A helical minibinder for a bacterial isochorismatase-like protein

Our target was an isochorismatase-like domain-containing protein from bacteria. The site of interest spread across several loops and helices, mixing aliphatic and aromatic side chains with polar groups.

This was the target sequence: MITAIDAKTALVLIDLQKGIVSLPTAHLTSQIVEKSAQLVAAFRSKNLPVIIVNVNPLGAKWTQARVEQSTAPKGEEAIAQAKAAMEQSGFFDIVPEIANITTPDDIFITKNTWNAFYNTVLHDSLQRFGITNIVLAGIATSIGVEGTARAASEHGYNITFAQDAMTDMHLSAHENSVKTIFPRIGEVDDTAAIISMLTQ

We started from an 80-residue minibinder that met the site with two helices: DETEQDKKNRKISFKKFKKFKEDMFKQLKQSYLKKLAESSDGEDRERLLKQYLLRAKAMKQFFDWILNYYTGGFTESDFD

A model of the two together, with the target as the first chain:
Amino acid sequence: MITAIDAKTALVLIDLQKGIVSLPTAHLTSQIVEKSAQLVAAFRSKNLPVIIVNVNPLGAKWTQARVEQSTAPKGEEAIAQAKAAMEQSGFFDIVPEIANITTPDDIFITKNTWNAFYNTVLHDSLQRFGITNIVLAGIATSIGVEGTARAASEHGYNITFAQDAMTDMHLSAHENSVKTIFPRIGEVDDTAAIISMLTQ
Amino acid sequence: DETEQDKKNRKISFKKFKKFKEDMFKQLKQSYLKKLAESSDGEDRERLLKQYLLRAKAMKQFFDWILNYYTGGFTESDFD
């Protein structure tokens, strides 16, 4: 349950892009996108920053690391061909429901890992606006959302989690993040409560 | 425990994934067919086919991987 949101707060939406939204998720992604759009509108109405993150999952060396089961494209040619095909097909595109309500003043970040801070301008951008608090939403709860949240915690940000604007491919992974991890590094509530707090 | 609504949501989400994947392969094929219709050179047509097959293979490998990676080991047969 949230107790406060700092005056200097920014919205960070993780990977609400066509390719990720289309994954087999535990919650209907139409609901996740709708709640996220409500957050964008609320931040816009307060002239607060909105950060839109997408992911290129082929864009970093982590696909080369040893993992138990990997079918990742190997080698520069295979990776380049996969990336070109996905760019042509719109895999990386932010979904229309969000893209259509963005403005040129919004901040757009491509991440290559589970962490939107890693090798991106996210921290510098937040610092330029004097931000001390982020409101976090998107997909997947235990992956890109939690990875970004853990890094934000290490930077010292207050973190507000919009739990009904998140989903994961497994309900249990989502619930572990929301109920076990996020309360240790920030505050969790529903989108409606977060918007109410912003408009006090 | 997974509720009946949770099972229904997962099934809907998997159908959406299959549709998205099918649409991407359809778009790739349509792009190839358009280039093919604009070509009159046999070697150029052969080059176009080779490029299409490489991109289709790479796209299939990527979808198999991204499903596996984000689900922690699932393949499409796990959703049948």

All the structures and binding effects you will meet here were computed, and none was measured in a laboratory. Each step was compared with the best design up to that point, which I will call the baseline, and only improvements were carried forward.

1. We began in the binder's first helix with aspartate 6 to serine, which was predicted to be tolerated. The aspartate had only grazed target Leu171, whereas the smaller, uncharged serine settled against it. Binder Asn9 gained a hydrogen bond to the target backbone while binder Ser13 lost one, perhaps an even trade. The starting design remained the baseline.

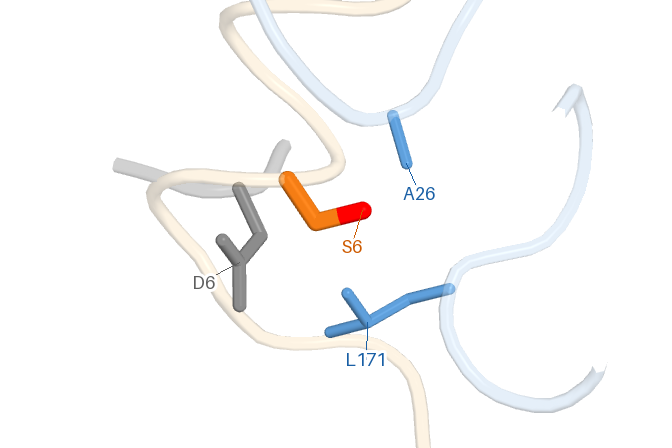
Binder aspartate 6 to serine, with the old side chain in gray, the new one in orange, and target Ala26 and Leu171 in blue. Dashes in these pictures mark polar contacts in a single prediction; the description keeps to bonds found in a majority of the models.

2. Next came phenylalanine 20 to histidine with tyrosine 70 to phenylalanine, a pair predicted to impair binding. Binder Phe20 had lain against target Lys18, Gly19, Ser22 and Phe91, but the smaller, more polar histidine kept only Ser22. Without its hydroxyl, the ring at position 70 still met target Leu23, Ile143 and Met169 but lost Ile20. Either loss could have mattered, and neither substitution was kept.

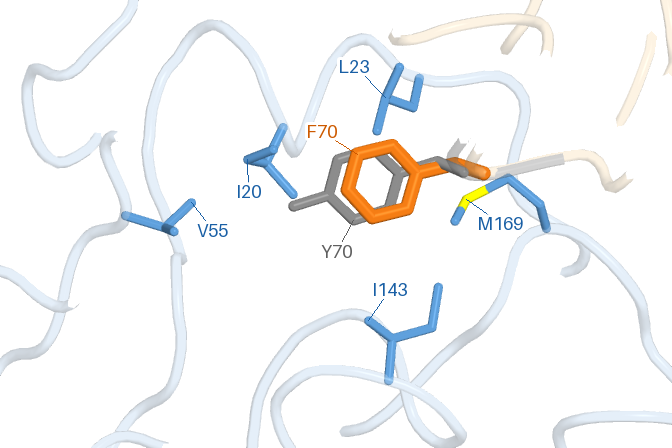
Binder tyrosine 70 to phenylalanine, among target Ile20, Leu23, Val55, Ile143 and Met169.

3. Lysine 16 to arginine, together with phenylalanine 62 to lysine, was predicted to be severely damaging. In the baseline, binder Lys16 hydrogen-bonded to target Thr29, and binder Phe62 nestled among target Leu58, Met86 and Phe91. The variant could not be placed reliably on the target and was dropped. Putting a charge into that hydrophobic patch seemed the likelier cause, although the substitutions were never tested separately.

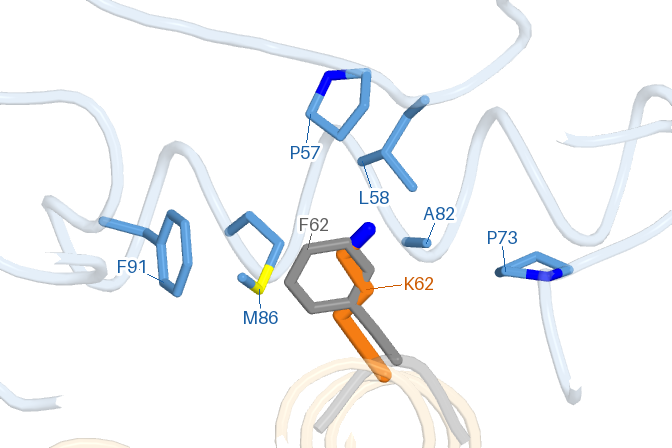
Binder phenylalanine 62 to lysine, with target residues including Leu58, Met86 and Phe91.

4. With isoleucine 12 to phenylalanine and glutamine 61 to tyrosine, predicted binding was essentially unchanged. Both hydrophobic side chains at position 12 rested on target Leu28. Binder Gln61 had lacked a steady partner, whereas tyrosine hydrogen-bonded to the backbone of target Thr71 and leaned on Ala72 and Pro73. Notice that extra contacts were not enough to displace the baseline.

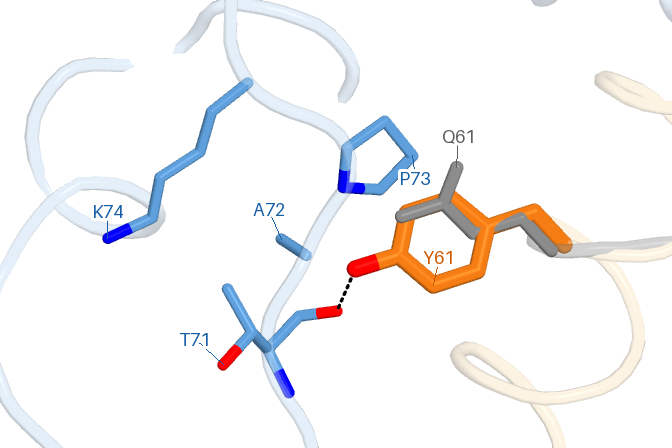
Binder glutamine 61 to tyrosine, beside target Thr71, Ala72, Pro73 and Lys74.

5. Aspartate 6 to leucine and tryptophan 65 to methionine were jointly predicted to be tolerated. Like the aspartate, the leucine merely brushed the target. Methionine kept the tryptophan's contacts with target Pro57, Thr63 and Ala72 and made a backbone hydrogen bond to Thr71, but gave up Leu58, Trp62 and Pro73. A flexible hydrophobic chain may have covered enough of this surface, or new contacts elsewhere may have compensated. The baseline stood.

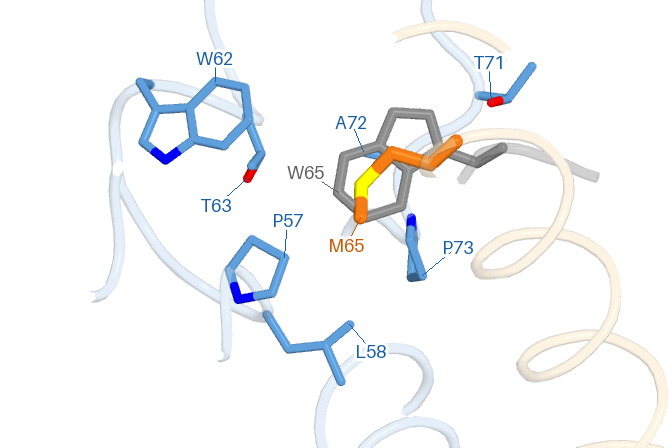
Binder tryptophan 65 to methionine, with target residues including Pro57, Trp62, Thr63 and Ala72.

6. Asparagine 68 to serine, combined with phenylalanine 74 to glutamate, was predicted to improve binding. Position 68 stayed in glancing contact with target Gln69, while loop position 74 drew back from target His170. Elsewhere, binder Asn9 and Arg10 gained hydrogen bonds to the backbones of target Ala26 and Met169, respectively, and binder Phe14 and Phe17 left target Pro24. The benefit may therefore have been indirect, and I cannot assign it to either substitution. Both entered the baseline.

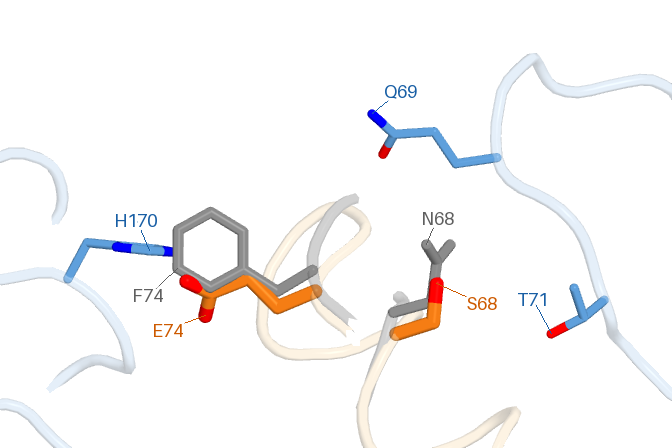
Binder asparagine 68 to serine and phenylalanine 74 to glutamate, with target Gln69, Thr71 and His170.

7. At the binder's amino terminus, aspartate 1 to glycine was predicted to be neutral. The aspartate had scarcely reached target Ser172, and glycine had no steady partner, so there was probably little to lose. Far along the chain, binder Arg55 switched its hydrogen bond from target Gln81 to Gln88. The baseline kept its aspartate.

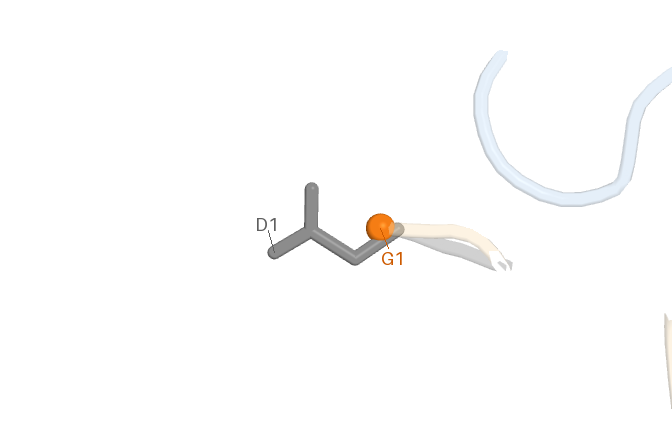
Binder aspartate 1 to glycine, with no target residue near enough to draw.

8. Glycine 72 to isoleucine, in the loop after the second helix, was predicted to be tolerated. The glycine's backbone had hydrogen-bonded to target Gln69, which the bulkier isoleucine only skimmed. Other contacts came and went: binder Phe20 met target Phe91, for instance, while binder Trp65 left target Leu58. These shifts apparently balanced, and the baseline held.

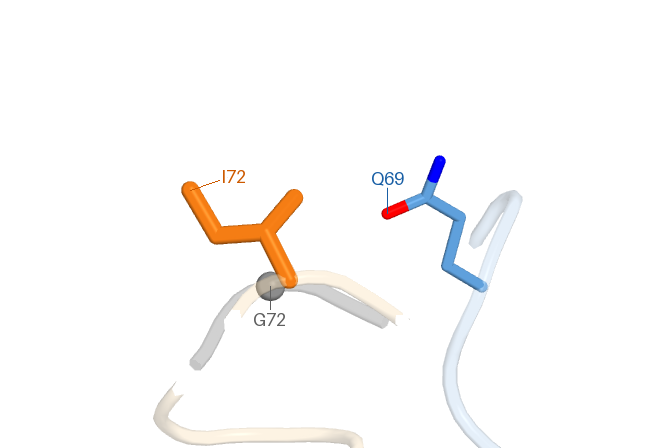
Binder glycine 72 to isoleucine, next to target Gln69.

9. One residue earlier, threonine 71 to glutamine was predicted to be damaging. Glutamine preserved the threonine's packing against target Met169 and its backbone hydrogen bond to His170, and also bonded to the backbone of target Pro24. However, binder Asn9 lost its bond to target Ala26. The longer side chain might have disturbed the first helix, but the contacts gave no clear explanation. Threonine stayed.

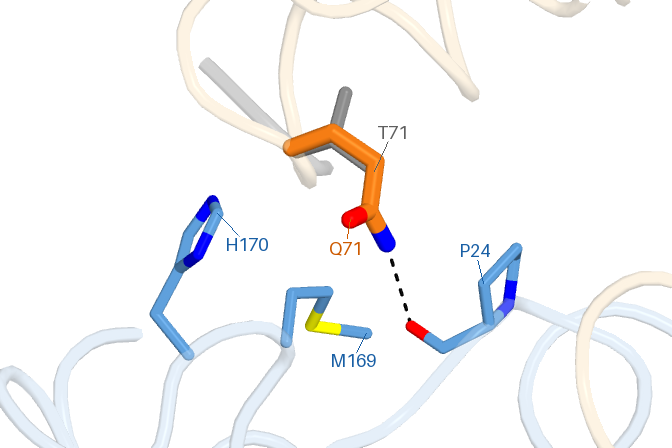
Binder threonine 71 to glutamine, with target Pro24, Met169 and His170.

10. Back in the first helix, methionine 24 to alanine was predicted to be advantageous. Methionine had pressed against target Ser89, which alanine touched only lightly. Binder Ser31 gained a hydrogen bond to target Gln88, and binder Phe20 and Ala58 met target Phe91 and Ala82, respectively, although those packing gains had also appeared in step 8 without benefit. Removing bulk opposite a small polar residue plausibly let the helix sit better. Alanine joined the baseline.

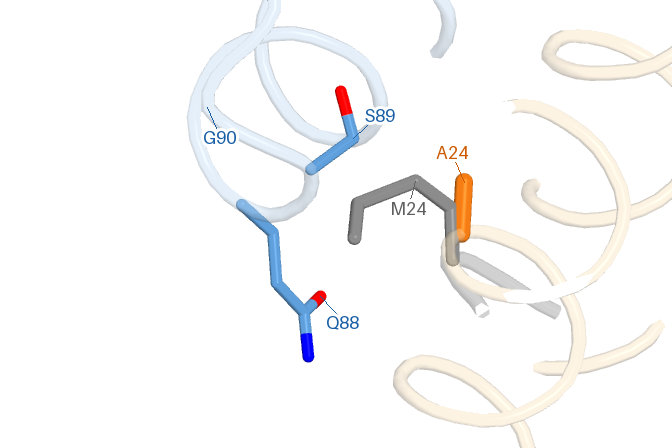
Binder methionine 24 to alanine, opposite target Gln88, Ser89 and Gly90.

11. In the second helix, alanine 58 to leucine was predicted to improve binding. Alanine had contacted Gln81 and Ala82 on a target helix, and leucine kept both while extending to Ala78. Binder Leu54 and Arg55 also closed onto target Gln81, and binder Gln61 hydrogen-bonded to the backbone of target Ala72. The larger hydrophobic side chain probably filled space that a methyl group had left open. It was carried forward.

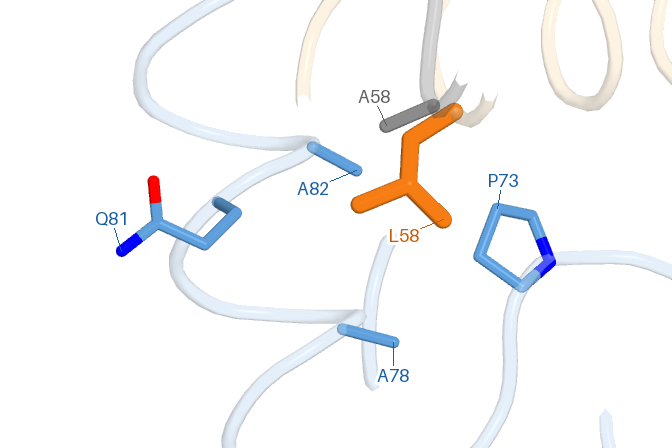
Binder alanine 58 to leucine, with target Pro73, Ala78, Gln81 and Ala82.

12. For glutamine 51 to threonine, the prediction was no real change in binding. Both polar side chains made only fleeting contact with target Gln81, and no other contacts changed. This position seemed too peripheral for the difference to matter, and the baseline kept glutamine.

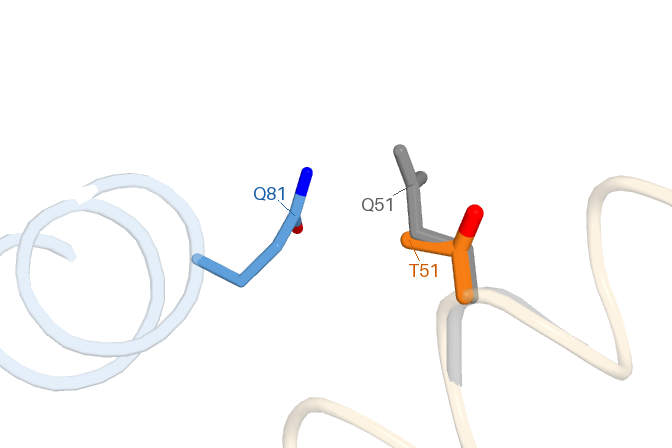
Binder glutamine 51 to threonine, near target Gln81.

13. Aspartate 1 to glycine returned, now with aspartate 80 to glutamate, and the pair was predicted to be tolerated. Neither end of the binder engaged the target steadily, before or after. Binder Gln61 lost its bond to target Ala72 at no evident cost, suggesting that this bond was dispensable. Neither substitution was retained.

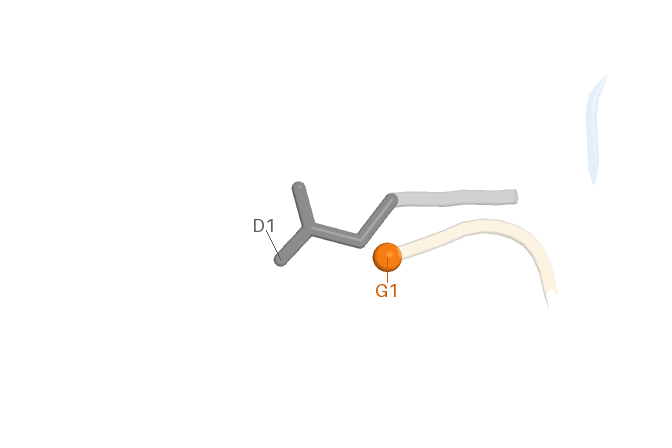
Binder aspartate 1 to glycine, too far from the target for any of its residues to appear.

14. Tyrosine 69 to glutamate was predicted to leave binding about the same. The tyrosine had packed against target Trp62, Trp114 and Ile143 and hydrogen-bonded to Trp114, whereas glutamate just grazed Trp62. Binder Phe62 did pick up target Pro57, but the contacts did not explain why trading that ring for a charge cost so little. The baseline was unchanged.

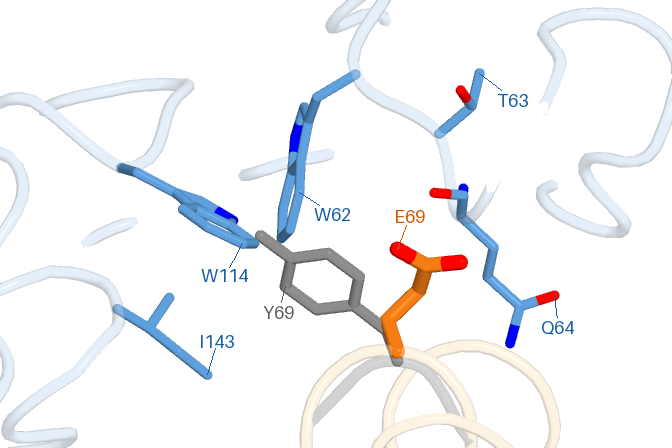
Binder tyrosine 69 to glutamate, with target residues including Trp62, Trp114 and Ile143.

15. Serine 68 to threonine was predicted to be neutral. Serine had hovered at the edge of target Gln69 and Ser70, and threonine, which keeps the hydroxyl and adds a methyl group, hydrogen-bonded to Ser70. Competition from water may have left that bond worth little. Serine remained.

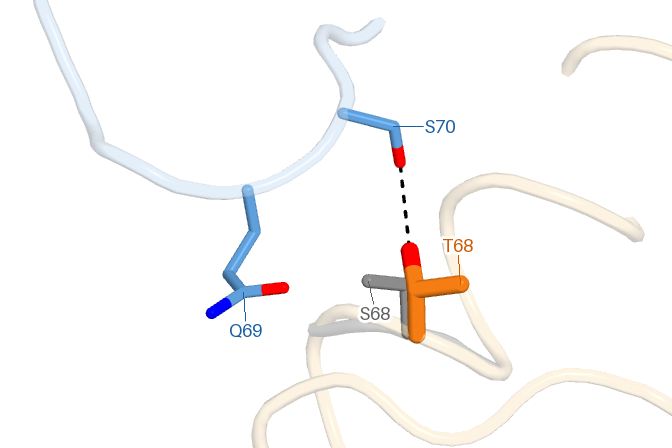
Binder serine 68 to threonine, beside target Gln69 and Ser70.

The best design overall was therefore the one from step 11, carrying methionine 24 to alanine, alanine 58 to leucine, asparagine 68 to serine and phenylalanine 74 to glutamate. It was predicted to bind far better than the start, and its interface was modelled with confidence.

This was its sequence: DETEQDKKNRKISFKKFKKFKEDAFKQLKQSYLKKLAESSDGEDRERLLKQYLLRAKLMKQFFDWILSYYTGGETESDFD

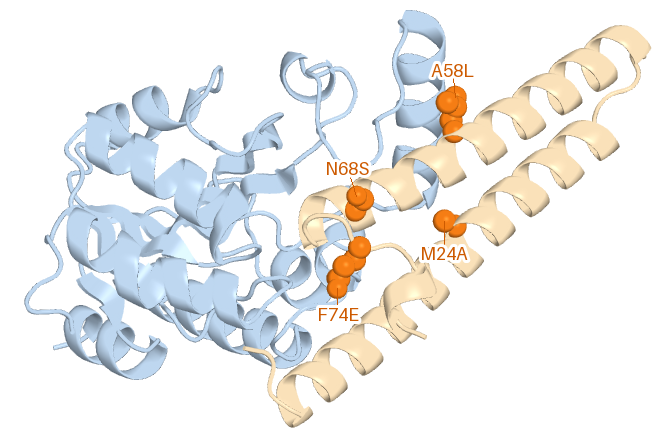
The whole final complex, with the target in pale blue, the binder in pale orange, and the side chains that differ from the start as orange spheres.

So what did this target want? In the models, aromatic side chains carried much of the interface: binder Phe20 against target Lys18, Gly19, Ser22 and Phe91, binder Phe62 against target Leu58, Met86 and Phe91, and binder Tyr70 around target Ile20, Leu23 and Ile143. Binder Asn9 and Arg10 added hydrogen bonds to the target backbone. Binder Trp65 and Tyr69 also made broad contacts, yet methionine and glutamate, respectively, were tolerated there.

Around that core, the predictions favored a small side chain at binder position 24, a larger aliphatic one at 58, threonine over glutamine at 71, and serine at 68 paired with glutamate at 74. They argued against histidine at 20 combined with phenylalanine at 70. Above all, they disfavored the pair that put lysine at 62, which suggested keeping charge out of that hydrophobic patch.